# Fitting an antibody Fv to a Paenibacillus LytTr domain

The target, a LytTr DNA-binding domain-containing protein from Paenibacillus: MKLLTVKMHGRTGEDSDFVLLDLINEVNAIDLWDRTKNSSSVLAFHTARGSYLALTTLSDIAKAWEQYGFTLVGKDIVINQNRVDNIKAIDNNGSVVTFVDGMHCNVKKQI

The starting Fv: VH: QVQLVQSGGGVVQPRRSLRLSCAASGFTFSDYNMHWVRQAPGKGLEWVAVITFSRGRKYYADSVKGRFTVSRDNSKNTLYLQMNSLRAEDTSVYYCARVMLIKTGRFYRLGPLDTWGQGTLVTVSS VL: QPVLTQPPSASGSPGQRVTISCSGSSSDIERAFINWYQQLPGTAPKLLIYSNNQRPSGVPDRFSGSKSGTSASLAISGLQSEDEAVYYCAALEYDGVWISVFGGGTKLTVL

Backbone model:
Amino acid sequence: MKLLTVKMHGRTGEDSDFVLLDLINEVNAIDLWDRTKNSSSVLAFHTARGSYLALTTLSDIAKAWEQYGFTLVGKDIVINQNRVDNIKAIDNNGSVVTFVDGMHCNVKKQI
Amino acid sequence: QVQLVQSGGGVVQPRRSLRLSCAASGFTFSDYNMHWVRQAPGKGLEWVAVITFSRGRKYYADSVKGRFTVSRDNSKNTLYLQMNSLRAEDTSVYYCARVMLIKTGRFYRLGPLDTWGQGTLVTVSS
Amino acid sequence: QPVLTQPPSASGSPGQRVTISCSGSSSDIERAFINWYQQLPGTAPKLLIYSNNQRPSGVPDRFSGSKSGTSASLAISGLQSEDEAVYYCAALEYDGVWISVFGGGTKLTVL
């Protein structure tokens, strides 16, 4: 199932800026793009091929896609659990989550 | 400064073994995926193997699978390539290389091979 | 194993602009990040361009990269004699993990 998105970076103003993104098979994690009060409806979809933007909310994505492993962690990130390769605890600040495609991120919650 | 220094090459007969070493400095070695890439004389670059920083997963080109083993020792900041059952077509300069990490916010995706060792010649000849 | 096609050679005179093409199978290169490596005679490859058009520190701005659809290009302006080298395009390919796949290389001669 695909979602129409736009590239976060490297936009040229052309049709190639838009990508039909395969959430289940490509997207590792989803968080807020911008921390302003208007940014709660613009999400960043993170993949090994870059990051993409769409107009939606974390609660809508987590609710709609829960059966496919999209899990809200804390208040600020949705993790695609079916794409997690490894979780390693770090110090007292949380975890490093590594995805099957080699992308990784830090999550403030130990999981 | 980020540096990869290689050793262990030479001339060896077919069906023999050789181990290459790649010593890293100037960065946190244990945080990076590492690759081996080879180049036959007068030819282009051929990817050989990768070892991941997370759980040390190992992947190989079909041409070397079952014969070569990549490994790392994070306490020594050293990457290894064990080459067994060597063939004449394995004659190449072997490079180790580090995968660049490209940051977007809290996320790191895999980028290009940003740092290369100087290369080590392996000649397989009777 | 190369899925990226480059011309085997290119040439130009000092001060001129030369371009080196890189094309791949359709959907792979369309969404891939293309990297470029320079290999001077008798030396290891050196990263020249990454993520289609980004220059690492220390690479002169006369080197530029671009990508449109399934084609990528390296441009070298103000050609100098020390630019005589073999140039490789590369992309990440997924085969259980992301690996580097290299083009066949383009030997640039400075006339």
């Amino acid at each position: 199932m695909k979602l129409l998105t736009v590239k976060m970076h490297g936009r040229t103003g052309e049709d190639s800026d838009f990508v039909l993104l395969d959430l289940i098979n490509e997207v590792n994690a989803i968080d807020l793009w911008d921390r302003t009060k208007n940014s709660s409806s613009v999400l960043a979809f993170h993949t090994a091929r870059g990051s993409y933007l769409a107009l939606t909310t974390l609660s809508d994505i987590a609710k709609a896609w829960e059966q496919y492993g999209f899990t809200l962690v804390g208040k600020d990130i949705v993790i695609n659990q079916n794409r997690v390769d490894n979780i390693k605890a770090i110090d007292n600040n949380g975890s490093v989550v590594t995805f099957v495609d080699g992308m990784h991120c830090n999550v403030k919650k130990q999981i | 400064q980020v540096q990869l220094v290689q050793s262990g090459g030479g001339v060896v007969q077919p069906r023999r073994s050789l181990r290459l070493s790649c010593a890293a400095s100037g960065f946190t070695f244990s945080d990076y995926n590492m690759h081996w890439v080879r180049q036959a004389p007068g030819k282009g670059l051929e990817w050989v193997a990768v070892i991941t920083f997370s759980r040390g997963r190992k992947y190989y080109a079909d041409s070397v699978k079952g014969r070569f083993t990549v490994s790392r020792d994070n306490s020594k900041n050293t990457l290894y390539l064990q080459m067994n059952s060597l063939r004449a077509e394995d004659t190449s300069v072997y490079y180790c290389a580090r995968v660049m990490l490209i940051k977007t916010g809290r996320f790191y995706r895999l980028g290009p091979l940003d740092t290369w060792g100087q290369g080590t010649l392996v000649t397989v000849s009777s | 194993q190369p899925v990226l096609t480059q011309p085997p050679s290119a040439s130009g005179s000092p001060g001129q602009r030369v371009t080196i093409s890189c094309s791949g199978s359709s959907s792979d290169i369309e969404r891939a990040f293309i990297n470029w490596y320079q290999q001077l005679p008798g030396t290891a490859p050196k990263l020249l361009i990454y993520s289609n058009n980004q220059r690492p520190s220390g690479v002169p701005d006369r080197f530029s990269g671009s990508k449109s659809g399934t084609s990528a290009s390296l441009a070298i302006s103000g050609l100098q004699s020390e630019d005589e080298a073999v140039y490789y395009c590369a992309a990440l390919e997924y085969d259980g993990v992301w690996i580097s796949v290299f083009g066949g290389g383009t030997k640039l001669t400075v006339l």

Antibody residues carry the prefix H: or L: and are numbered sequentially along each chain; unprefixed residues belong to the target. Initially, CDR-H3 lies against H46, I77 and the M103–C105 strand, reaching the acidic D31 and D76. CDR-H2 meets D85, and the light chain covers A48–G50.

All structures and outcomes here are computed, with a modelled interface rather than an experiment deciding each verdict. Each candidate is compared with the reference, the best design so far.

## 1. What do L:R31F, L:F33G and L:Y94H do?

They are expected to reduce affinity sharply. In CDR-L1, they remove a salt bridge to E26 and a ring resting on R49 and G50; in CDR-L3, they replace the tyrosine against D101. The candidate cannot be placed reliably, so no single cause emerges.

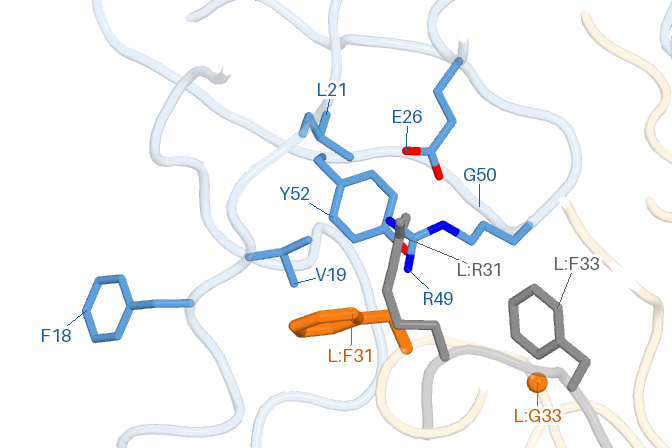
L:R31F and L:F33G near E26, R49 and G50, with old side chains gray, new ones orange and target residues blue. Each close-up shows one of several predicted models, with close polar atoms joined by dashes; some don't hold up in repeat predictions, and the text doesn't count them.

## 2. How do H:F107I and L:F33W fare?

The pair is predicted to be neutral. The smaller isoleucine in CDR-H3 keeps H46, M103 and C105 but loses A29 and I77. The tryptophan reaches H9 and G10 and hydrogen-bonds to the R49 backbone, so gains may offset losses.

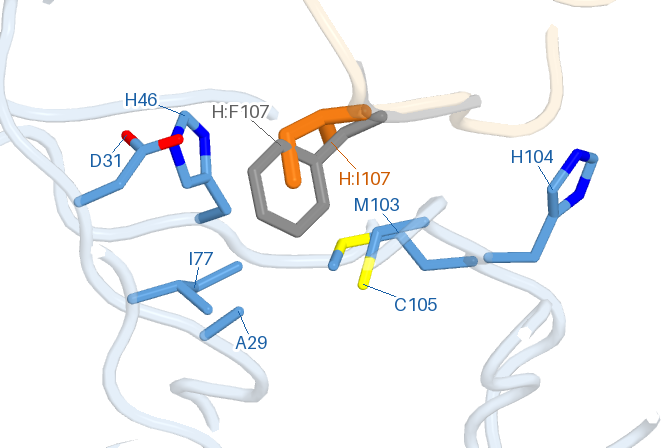
H:F107I among A29, H46, I77, M103 and C105.

## 3. What about H:T104H with L:F33W?

This candidate is predicted to bind worse. In CDR-H3, histidine replaces a threonine that only grazes the target, and it hydrogen-bonds to H9. The tryptophan also meets H9 but gives up G50. These contacts do not clearly explain the decline.

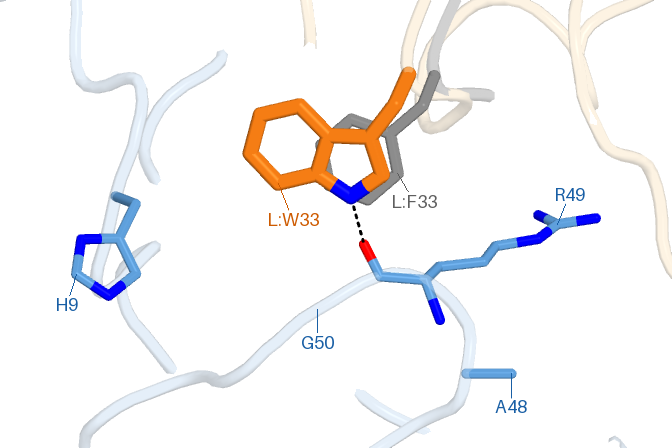
L:F33W beside H9, R49 and G50.

## 4. What follows from H:T104Q, H:F107R and H:R109G?

These CDR-H3 mutations are expected to hurt badly, and no dependable complex forms in the model. H:F107 occupies a largely nonpolar patch including A29, I77 and M103, where a charge is plausibly costly, though the other mutations may contribute.

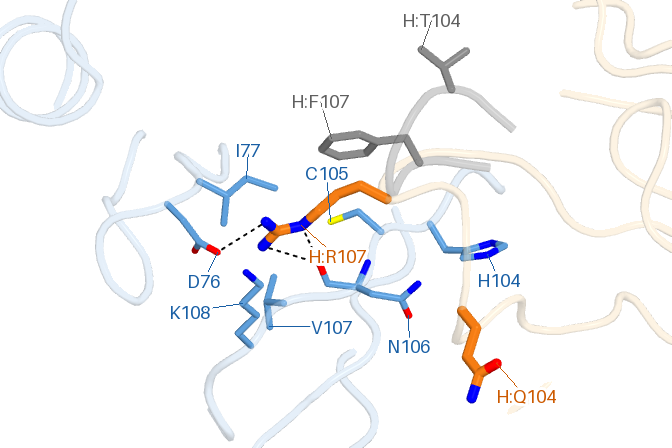
H:F107R and H:T104Q, with target residues including D76, I77 and C105.

## 5. How do H:F53L, L:S51E and L:W98K compare?

Together they are predicted to boost binding and become the reference. CDR-H2 loses its ring against H104, CDR-L3 loses tryptophan packing on A48, R49 and D101, and the CDR-L2 glutamate finds no lasting partner. H:R109 gains G50, but contacts alone hardly account for the improvement.

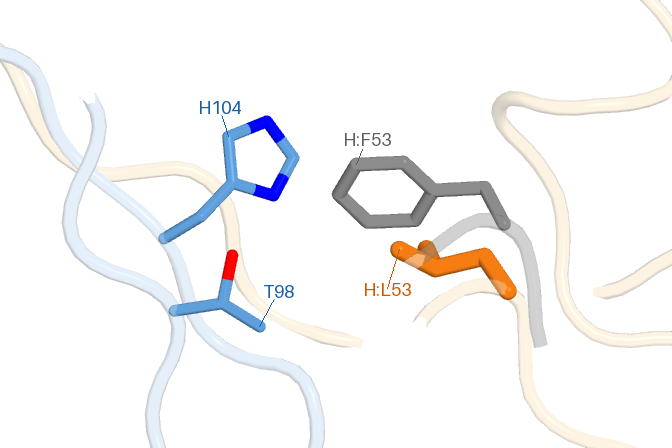
H:F53L near T98 and H104.

## 6. What happens with H:S54N, H:L101Y and L:F33D?

They are predicted to diminish binding. The CDR-H2 serine's hydrogen bond to D85 and contact with T98 disappear, as does L:F33's packing on R49 and G50. The CDR-H3 tyrosine simply inherits leucine's contact with H104, so the losses seem uncompensated.

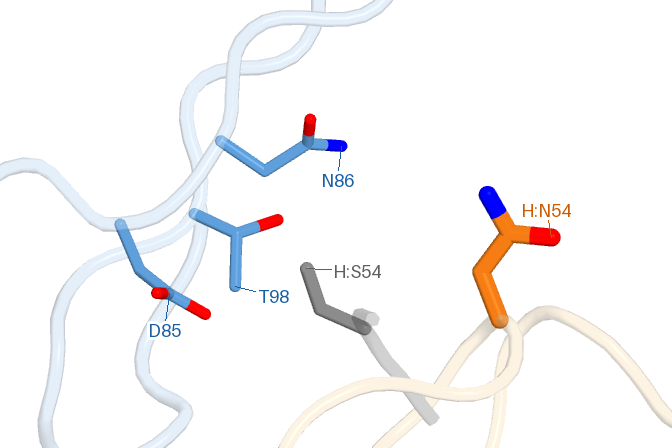
H:S54N near D85, N86 and T98.

## 7. Where do H:R57D, H:T104P and H:R109H lead?

The set is predicted to be strongly deleterious, leaving the binding arrangement uncertain. Aspartate in CDR-H2 would turn the salt bridge with D85 into repulsion. Proline may also distort CDR-H3, which gives up the arginine lying on G50 and M103.

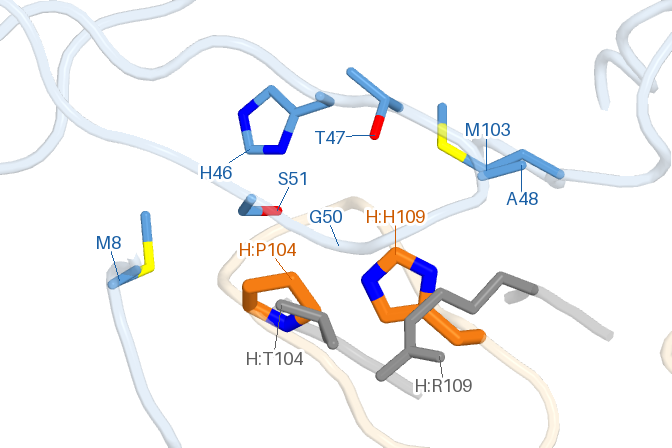
H:R109H and H:T104P near M8, H46, G50 and M103.

## 8. What do H:S54N, H:R109Y and L:K98R bring?

They are expected to reduce affinity. Tyrosine hydrogen-bonds to H46 and S51 but leaves G50, asparagine again forfeits the bond to D85, and the light-chain arginine stays unengaged. New hydrogen bonds evidently do not guarantee a better design.

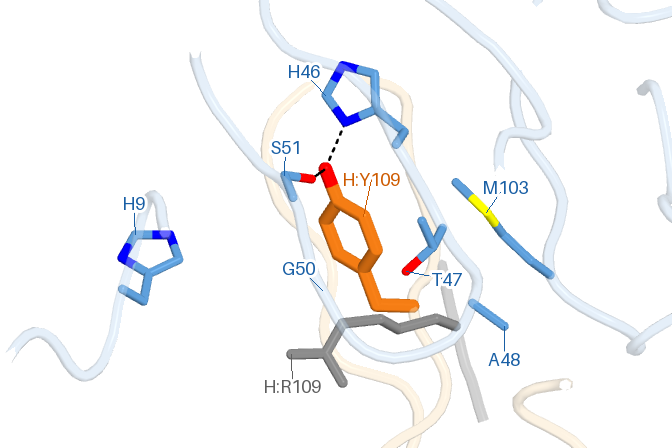
H:R109Y beside H46, G50, S51 and M103.

## 9. How do H:T104H and L:F33W fare on the current reference?

The pair is again expected to hurt. Histidine only brushes H9, while tryptophan trades packing on R49 and G50 for a hydrogen bond to the R49 backbone. H:R109 also leaves M103, suggesting that the larger rings fit loosely here.

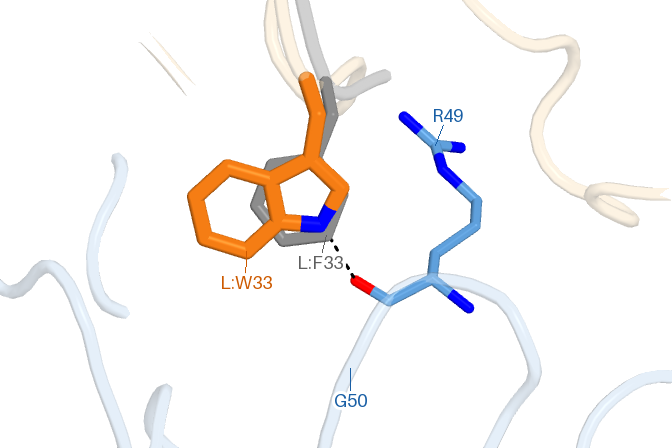
L:F33W next to R49 and G50.

## 10. What is the effect of H:R55F and H:R106L?

This candidate is predicted to bind far worse and has no trustworthy modelled position. H:R55 in CDR-H2 pairs with D85, and H:R106 in CDR-H3 with D31 and D76. Nonpolar replacements cannot supply those salt bridges, a likely reason for the drop.

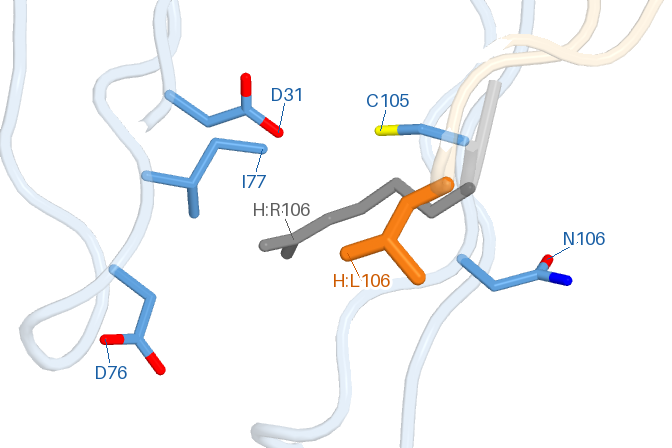
H:R106L near D31, D76 and I77.

## 11. What comes of H:F107K, H:Y108D and L:Y94F?

A large loss of affinity is predicted, and the docking is unresolved. Charges replace the CDR-H3 rings lying on the nonpolar patch and H104, probably at a cost in packing. L:Y94, now against R49, loses only its hydroxyl, an effect that cannot be separated out.

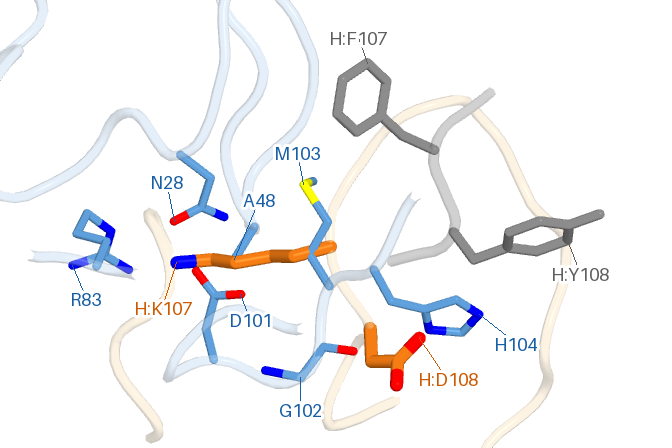
H:F107K and H:Y108D near D101, M103 and H104, with the candidate laid onto the earlier design's pose.

## 12. And H:R57K with H:R109Y?

The two are expected to hurt substantially. Lysine keeps the charge but loses the salt bridge to D85, perhaps lacking arginine's reach and geometry. Tyrosine again bonds to H46 and S51, while L:F33 slips off R49.

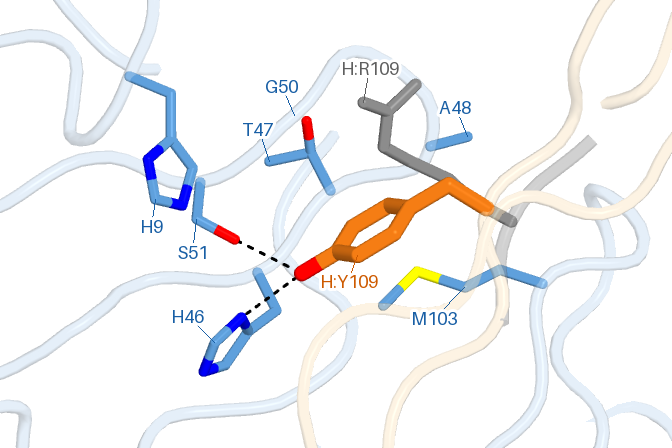
H:R109Y near H46, G50, S51 and M103.

## 13. How does the Fv respond to H:R109N and L:D28L?

Predicted binding diminishes greatly, with no credible complex to inspect. Asparagine may be too short to cover G50 and M103, and leucine removes a CDR-L1 negative charge at the edge of R49. Either could matter.

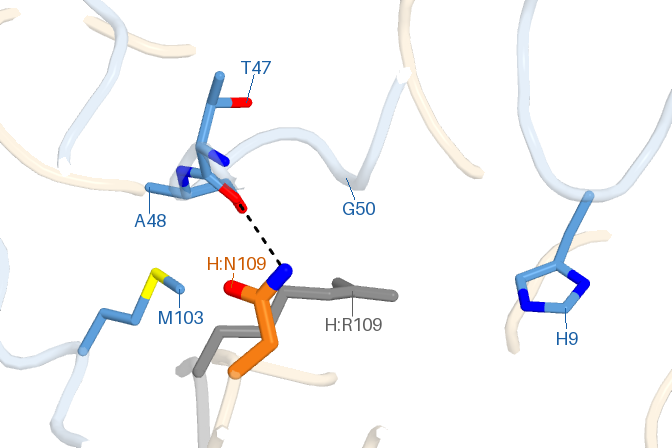
H:R109N near A48, G50 and M103.

## 14. What changes with H:S54T and L:Y94K?

They are predicted to be highly deleterious, and the model settles on no clear arrangement. Threonine adds bulk where serine bonds to D85. Lysine replaces a ring lying on R49 with a like charge, which may be repelled.

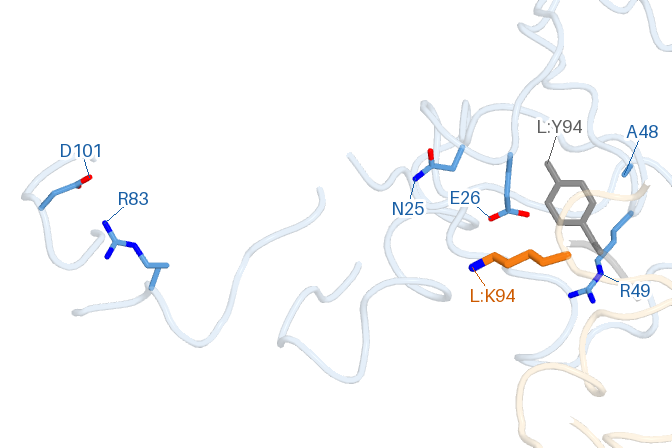
L:Y94K near E26, A48, R49 and D101.

## 15. What does pairing H:T104H with H:F107I do?

It is expected to enhance affinity, and both mutations are carried forward. Histidine now nestles against M8, W33 and H46, hydrogen-bonding to D31 and the W33 backbone. Isoleucine keeps most of the nonpolar patch, exchanging M103 for D31.

The gain comes even though H:R106 releases D31 and H:S54 its bond to D85. Since histidine never sits this way alongside H:F107, the smaller neighbour probably makes room for it.

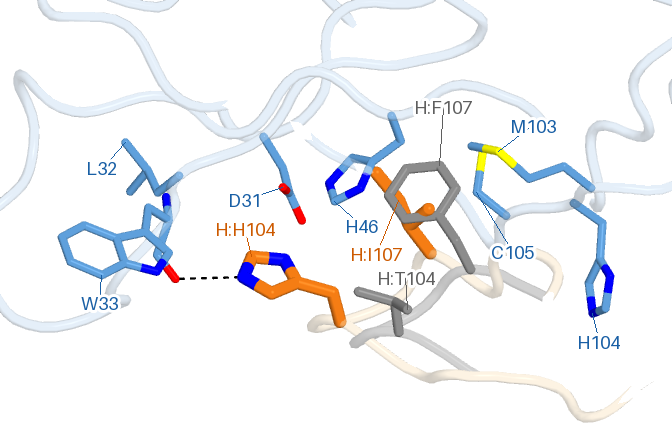
H:F107I and H:T104H among D31, W33, H46 and C105.

## 16. What about H:H104R, L:F33S and L:L92Y?

The candidate is predicted to bind worse. Arginine abandons the histidine's niche for H9, and serine loses the ring's contacts with K7, H9, R49 and G50. The CDR-L3 tyrosine merely preserves contact with R49, so the two vacated sites are the likely cause.

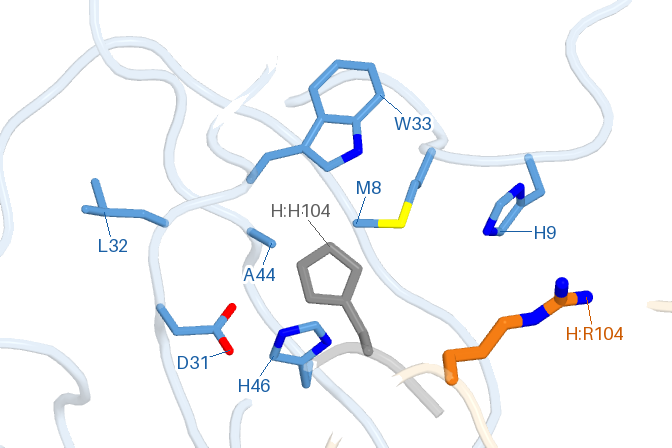
H:H104R near M8, H9, D31, W33 and H46.

## 17. How do L:F33W and L:L92F fare?

They are predicted to be beneficial and are kept. Tryptophan retains K7, H9, R49 and G50, adds Y52, and hydrogen-bonds to H9, including its backbone. L:F92 lets go of R49, while L:Y94 and L:K98 gain contact with A48. Given tryptophan's earlier showings, its value probably depends on the altered CDR-H3 or on L:F92.

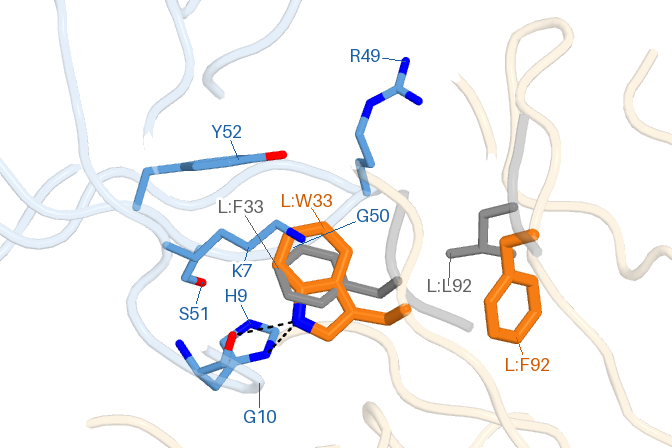
L:F33W and L:L92F near K7, H9, R49, G50 and Y52.

## What does this target want from a binder?

Candidate 17 is the best overall and is predicted to bind far better than the start. It carries H:F53L, H:T104H, H:F107I, L:F33W, L:S51E, L:L92F and L:W98K.

Its sequence: VH: QVQLVQSGGGVVQPRRSLRLSCAASGFTFSDYNMHWVRQAPGKGLEWVAVITLSRGRKYYADSVKGRFTVSRDNSKNTLYLQMNSLRAEDTSVYYCARVMLIKHGRIYRLGPLDTWGQGTLVTVSS VL: QPVLTQPPSASGSPGQRVTISCSGSSSDIERAWINWYQQLPGTAPKLLIYENNQRPSGVPDRFSGSKSGTSASLAISGLQSEDEAVYYCAAFEYDGVKISVFGGGTKLTVL

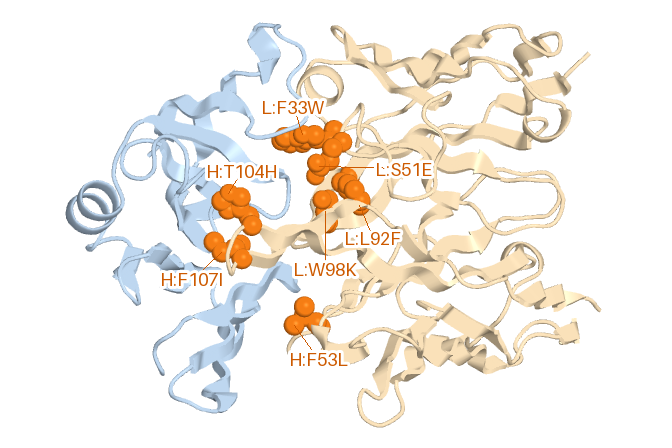
The final complex, with the target pale blue, the binder pale orange and side chains that differ from the start as orange spheres.

The predictions favor a CDR-H3 with histidine at H:104, between M8, D31, W33 and H46, together with a compact nonpolar residue at H:107 against I77 and C105. H:Y108 lies on H104 and pairs with its backbone. The acidic sites suit arginine, with H:R106 at D76 and H:R57 at D85, where the small H:S54 also bonds. Every candidate replacing H:R109 is predicted to bind worse.

On the light chain, the predictions favor a large aromatic at L:33, between H9 and R49, and tyrosine at L:94 against A48 and R49. They disfavor charge at H:107, small residues at L:33 and removal of the arginines facing acids. Because these mutations come in groups, the preferences are inferences, and they are safest applied to neighbouring residues together.